Designing a minibinder for a DUF2283 domain protein

A strand glutamate, hydrogen-bonded to the backbone of the binder's tail, marks the site on our target, a DUF2283 domain-containing protein from Methanobrevibacter. The binder is a helical design of 77 residues. Every structure and verdict here comes from computed predictions of the interface, not from measurement.

Target sequence: MKDNSAVDYKYDSSADVLAVKVKRDFSYHETIEMDEGILLDFDVNNVPISLEVLDASKRFNVPKYSLHNLFSFNMNVCVNDDCIKIDVTIGVSIHNKQKDSVLSSLINNYANIPNMETELVTA

Starting binder: NAKEEAIELLEEAIELIEEGTPEAEEEAKEIVKEIKKNPEIQDLIKEDEEVREIAIEAVEEYLEKYNKAFGLYVLVN

This is the structural model for those sequences.
């Protein structure tokens, strides 16, 4: 089986927060602040397990209503010696048309997370 | 008991958020990490209405005060 983690998500339109979590059990280890409004959690094996995105409608540049029912969610996480990078793609419906929106963030690997590459996807 | 412990942790986080110093903010974030390491408290946030309401209050106050992600939202939903 490929190392894809199936996720569930919840969007709070009042707070404009998108929260995404893997569906499997995990043992939390560390939170990485990609941005003051983007938190990425890792488990004890340094595998990504959750994402919290503040101001989600603005960051993805989509209307809030479209975030309640995503067609798809895909996050690629890449960690090397220097950097942690995420690329988040969501599929939303706007006026009965599908649109992909991408959010990317790149920071220094200040927490020295071991090198890895993984993908979190909706099942 | 675990419910009293959960309420105590969450109320302490709220007090730290209201204090508003950089040191208090860091302590509040450490409380969130402690909660994330404790499955019993996480279950209470999901299942107990009183604990859940206090956790939501903490999230809302942190957002209002700092306009930053607190890391607790993934647990309340």

Each variant is built on and compared with the reference, the best design so far. Mutations are always in the binder, and target residues are identified as such.

1. What happens with phenylalanine in place of Lys33 and valine in place of Lys36, both in helix 2? Lys33 grazes target Tyr28, while Lys36 rests against that ring and forms a salt bridge with target Asp41. Result: a large predicted loss. The variant cannot be placed confidently on the target. Losing the salt bridge may contribute, but the mutations are not separated.

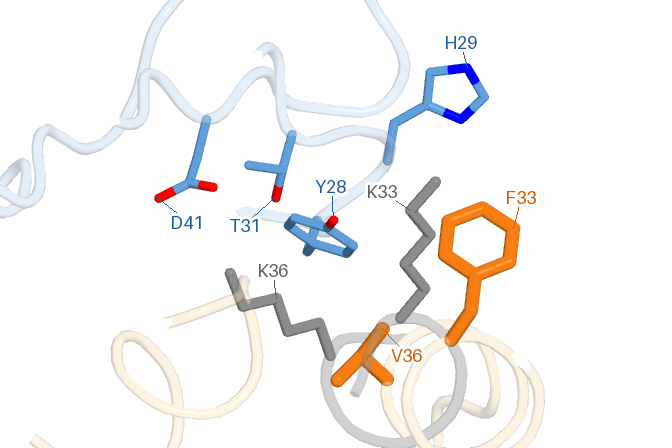
Phenylalanine in place of Lys33 and valine in place of Lys36, with old side chains gray, new ones orange, and target residues, including Tyr28 and Asp41, blue. Throughout, dashed lines are the polar contacts of just the one model drawn; a bond that most other predictions lack is treated as absent in the text.

2. What about tyrosine in place of Lys37 and valine in place of Asn67? Lys37, in helix 2, lies against target Tyr28, and loop residue Asn67 brushes target Leu54. Result: this is a far poorer predicted binder, with no reliable placement. Position 37 may need a flexible, positive side chain, though the valine could also be responsible.

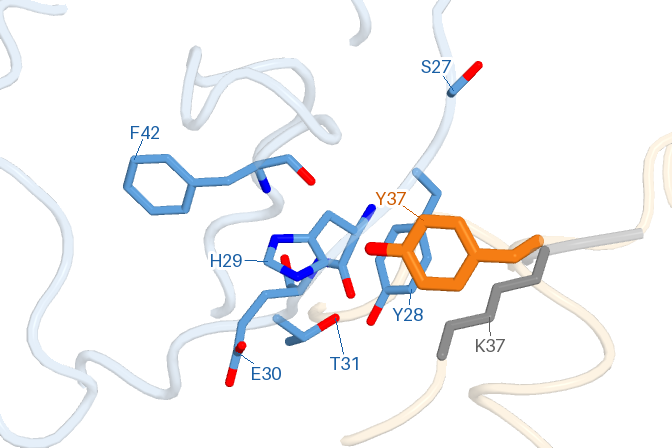
Tyrosine in place of Lys37, overlaid on the reference pose near target Tyr28, His29 and Glu30.

3. How does arginine in place of Gly71 fare? This tail glycine hydrogen-bonds through its backbone to target Glu52, the strand glutamate. Result: the mutation is predicted to be strongly deleterious, and no dependable pose emerges. Arginine complements glutamate in charge, but glycine's small size or backbone freedom probably matters more here.

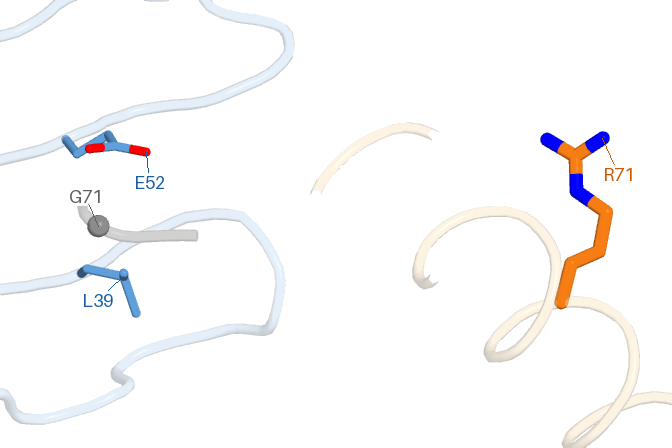
Arginine in place of Gly71, overlaid on the reference pose beside target Leu39 and Glu52.

4. Phe70, also in the tail, only skims target Leu39 and Glu52. What follows from histidine in place of Phe70? Result: a predicted loss, with the binder's position uncertain. Such faint original contacts do not explain the outcome.

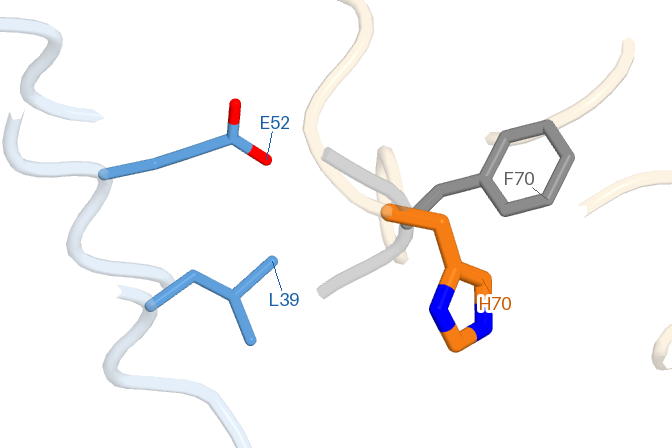
Histidine in place of Phe70, with target Leu39 and Glu52.

5. What do phenylalanine in place of Lys33 and leucine in place of Tyr73 do together? Lys33 grazes target Tyr28. In the tail, Tyr73 nestles against target Asp12, Val17 and Glu52, hydrogen-bonding to Asp12 and, through its backbone, to Glu52. Result: the predicted loss is large, and no convincing complex forms. Leucine lacks tyrosine's ring and hydroxyl, which may matter, but Phe33 is also suspect because variant 1 shares it.

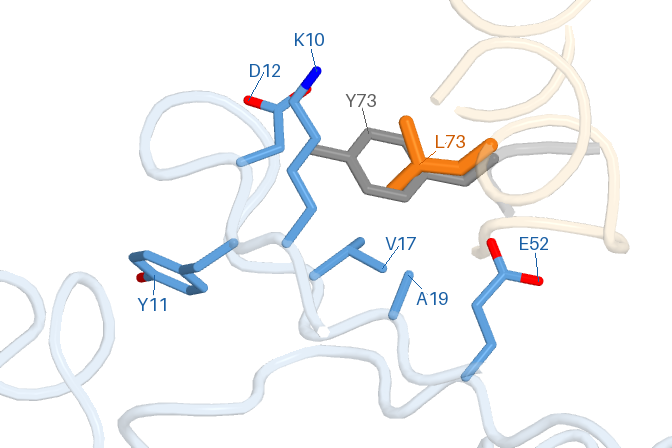
Leucine in place of Tyr73, with target Asp12, Val17 and Glu52.

6. Tail residue Leu72 makes only glancing contact with target Glu52. Does histidine in place of Leu72 matter? Result: the variant is a poorer predicted binder and has no trustworthy pose. A nonpolar side chain may suit the tail's conformation, although the contacts offer little evidence.

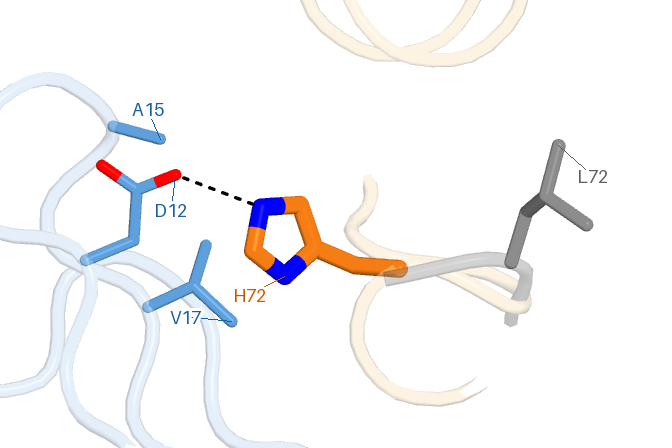
Histidine in place of Leu72, with target Asp12, Ala15 and Val17.

7. How does the tail respond to aspartate in place of both Lys68 and Phe70? Lys68 leans on target Glu36, and Phe70 skims target Leu39 and Glu52. Result: the pair is predicted to be strongly deleterious. The pose is unresolved, plausibly because the added negative charges repel the target's glutamates.

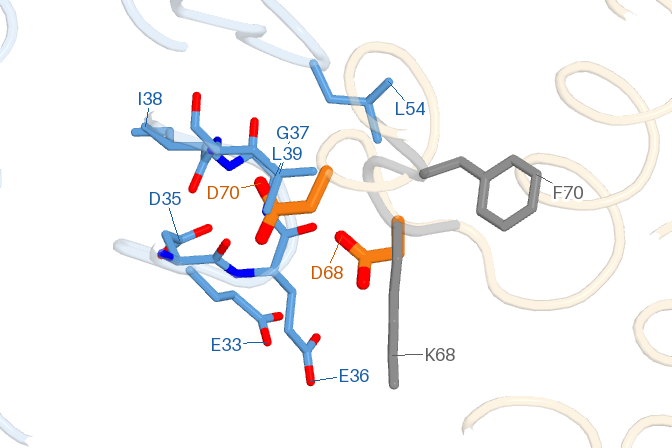
Aspartate in place of Lys68 and Phe70, overlaid on the reference pose near target Glu36 and Leu39.

8. What comes of tyrosine in place of Lys36, the helix 2 residue that meets target Tyr28 and pairs with target Asp41? Result: a large predicted loss, without a reliable pose. Neither tyrosine here nor valine in variant 1 can form the salt bridge, suggesting that this position needs its charge.

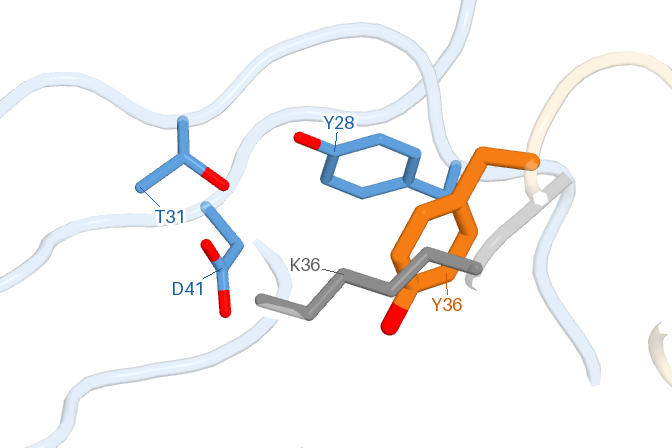
Tyrosine in place of Lys36, with target Tyr28, Thr31 and Asp41.

9. What about arginine in place of both Lys37 and Leu63? Lys37 lies against target Tyr28, and Leu63, in helix 4, against target Leu54. Result: a large predicted gain, making this the reference. Both arginines preserve the old packing. Arg37 adds a salt bridge to target Glu30 and a hydrogen bond to the backbone of target His29, while Arg63 does likewise with target Asp55 and the backbone of target Ala15. Elsewhere, Lys33 reaches target Glu30, Ala69 and Tyr73 meet target Leu54, and Tyr73 stops packing against target Asp12. Arginine probably suits these sites because its stem packs while its charged tip donates hydrogen bonds, though neither mutation can be credited alone.

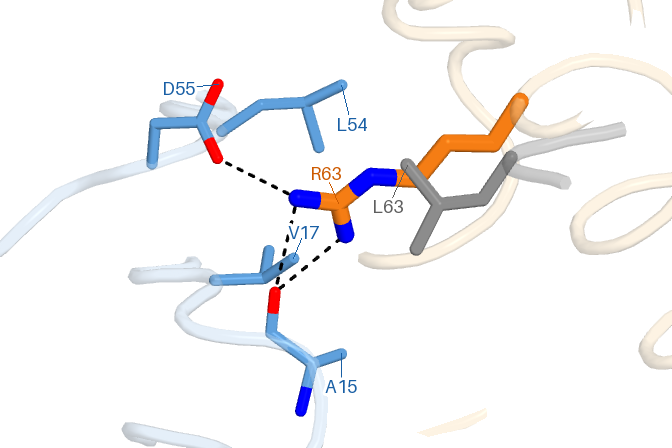
Arginine in place of Leu63, with target Ala15, Val17, Leu54 and Asp55.

10. What happens with histidine in place of Phe70 and arginine in place of Leu72? Both original residues brush target Glu52, and Phe70 also skims target Leu39. Result: this is a much poorer predicted binder. His70 grazes target Glu36 and Leu54, and Arg72 grazes target Leu39, Glu52 and Leu54. The binder shifts, bringing Asn77 against target Phe26 and Tyr28 but costing Arg63 its packing, hydrogen bond and salt bridge. These tail side chains may therefore help set the overall pose.

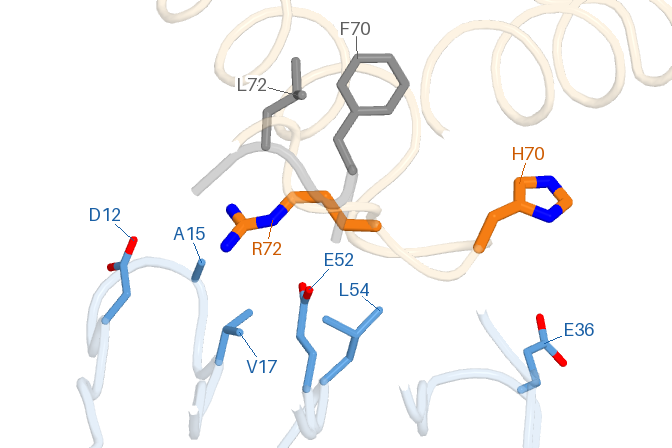
Histidine in place of Phe70 and arginine in place of Leu72 near target Glu36, Glu52 and Leu54, with the reference overlaid on the variant's pose.

11. How do methionine in place of Lys68 and tyrosine in place of Phe70 fare? Lys68 rests on target Glu36, while Phe70 lightly contacts target Leu39 and Glu52. Result: a large predicted loss. Met68 settles against target Leu54, and Tyr70 brushes target Leu39. Arg63 and Tyr73 gain some packing, but Arg63 loses its hold on target Leu54 and its hydrogen bond to target Ala15, and Lys33 stops packing against target Glu30. Methionine may compete with Arg63, though its effect is not isolated.

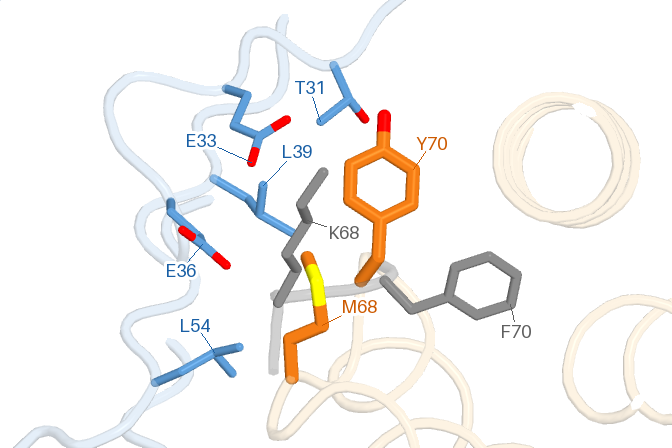
Methionine in place of Lys68 and tyrosine in place of Phe70, with target Glu36, Leu39 and Leu54.

12. Ile41, in helix 3, has no persistent contact with the target. What does leucine in place of Ile41 do? Result: it is predicted to be beneficial and joins the reference. Leucine makes no lasting contact either, so the interface does not explain the gain. It might fit the binder's own helix better.

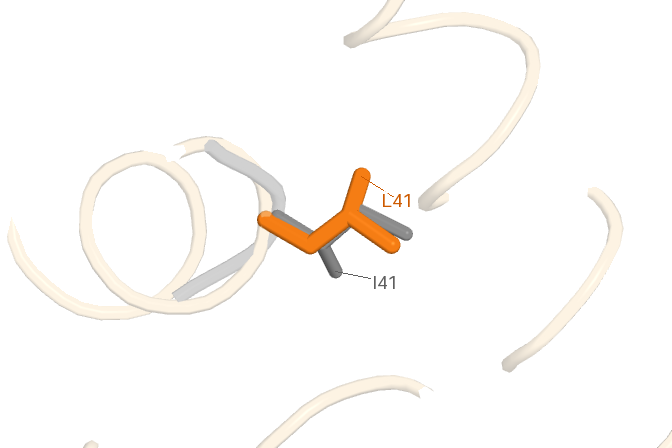
Leucine in place of Ile41, with no target residue near enough to show.

13. What follows from tyrosine in place of Arg37 and phenylalanine in place of Arg63? Arg37 engages target Tyr28, His29 and Glu30, and Arg63 engages target Ala15, Leu54 and Asp55. Result: the variant is a far poorer predicted binder and cannot be positioned with confidence. These rings cannot form salt bridges, so packing alone seems insufficient at one or both sites.

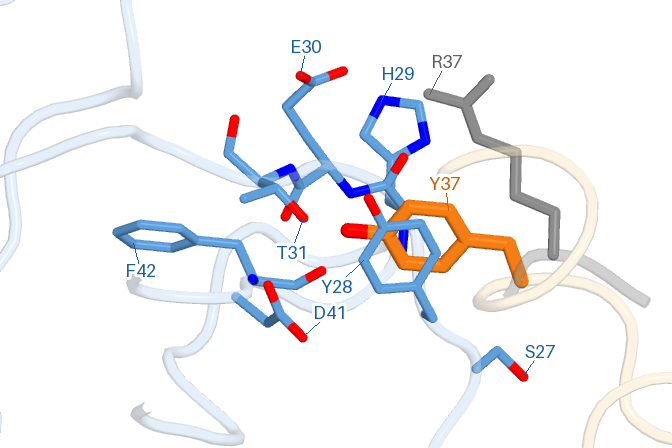
Tyrosine in place of Arg37, overlaid on the reference pose near target Tyr28, His29 and Glu30.

14. Loop residue Asn67 now just reaches target Glu36. What is the effect of glycine in place of Asn67? Result: it is predicted to be neutral, and the reference keeps asparagine. Glycine brushes target Glu36 and Leu54. Lys29 loses a salt bridge to target Glu33, and Lys33 its packing against target Tyr28, hinting that these contacts are dispensable.

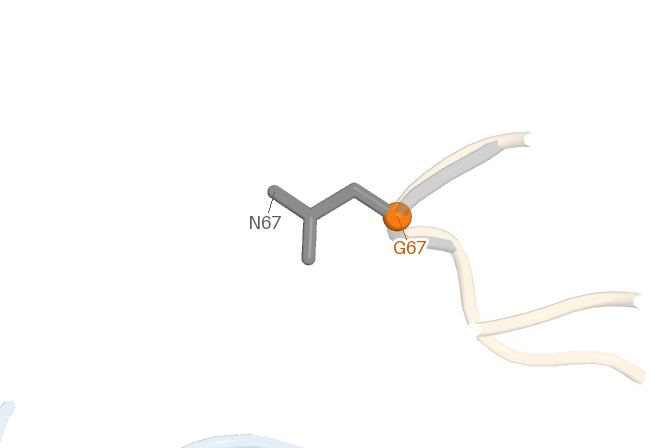
Glycine in place of Asn67, with no target residue close enough to draw.

15. What about valine in place of Leu75 and leucine in place of Val76? Neither tail residue touches the target consistently. Result: a predicted gain, and both mutations enter the reference. The new residues also lack steady contacts, but Leu72 gains a backbone hydrogen bond to target Glu52, and Val74 now lies against target Ala19 and Ser50. The swap probably helps seat the neighboring residues.

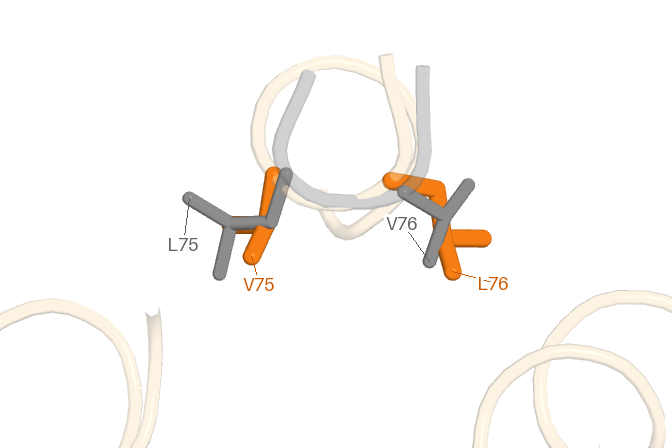
Valine in place of Leu75 and leucine in place of Val76, with no target residue within drawing range.

16. How does helix 2 respond to alanine in place of Lys29 and lysine in place of Arg37? Lys29 forms a salt bridge with target Glu33, and Arg37 contacts target Tyr28, His29 and Glu30. Result: the pair is predicted to be deleterious. Ala29 has no steady partner and Lys37 keeps only the packing against target Tyr28, while Lys68 picks up a salt bridge to target Glu33. Since variant 14 tolerates losing the Lys29 bridge, the missing arginine is the likelier cause.

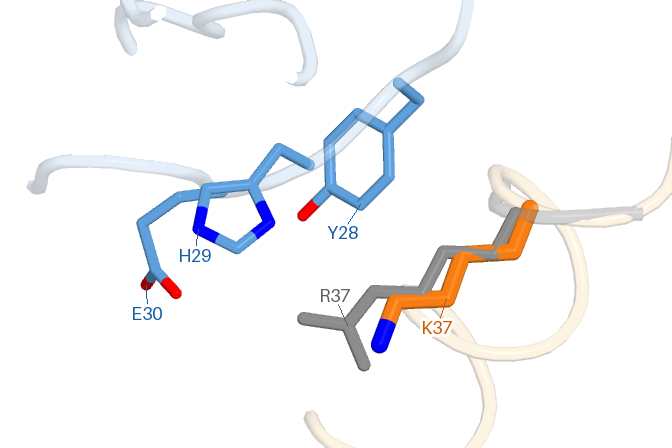
Lysine in place of Arg37, with target Tyr28, His29 and Glu30.

The best design overall is variant 15, which carries Arg37, Leu41, Arg63, Val75 and Leu76. It is a far better predicted binder than the starting design, with a confidently modelled interface.

Final binder: NAKEEAIELLEEAIELIEEGTPEAEEEAKEIVKEIKRNPELQDLIKEDEEVREIAIEAVEEYREKYNKAFGLYVVLN

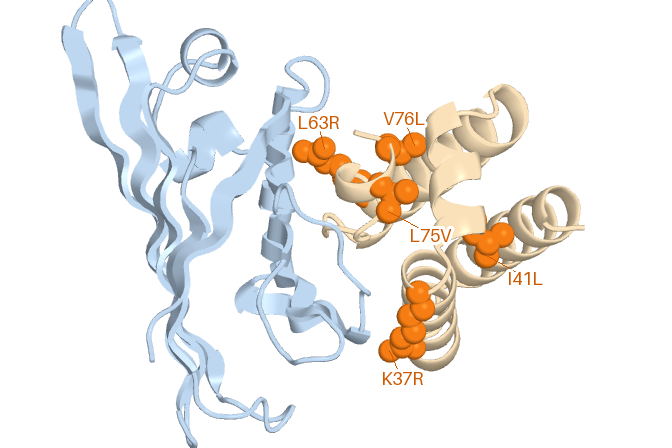
The final complex, with the target pale blue, the binder pale orange, and side chains that differ from the start as orange spheres.

For this target, the predictions favor long, positive side chains that pack against the surface while reaching an acid. Lys36 and Arg37 lie against target Tyr28 and pair with target Asp41 and Glu30, respectively, while Arg63 rests on target Leu54 and pairs with target Asp55.

They also favor a tail whose backbone hydrogen-bonds to target Glu36, Glu52 and Lys21, with glycine at 71 and packing from Ala69, Tyr73 and Val74. Phe70, Leu72, Leu41 and the Val75–Leu76 pair are preferred despite little side-chain contact with the target. The predictions disfavor tyrosine at 36, arginine at 71 and histidine at 70 or 72. On the evidence of paired mutations only, they also argue against aromatic rings at 33, 37 and 63, and acids at 68 and 70.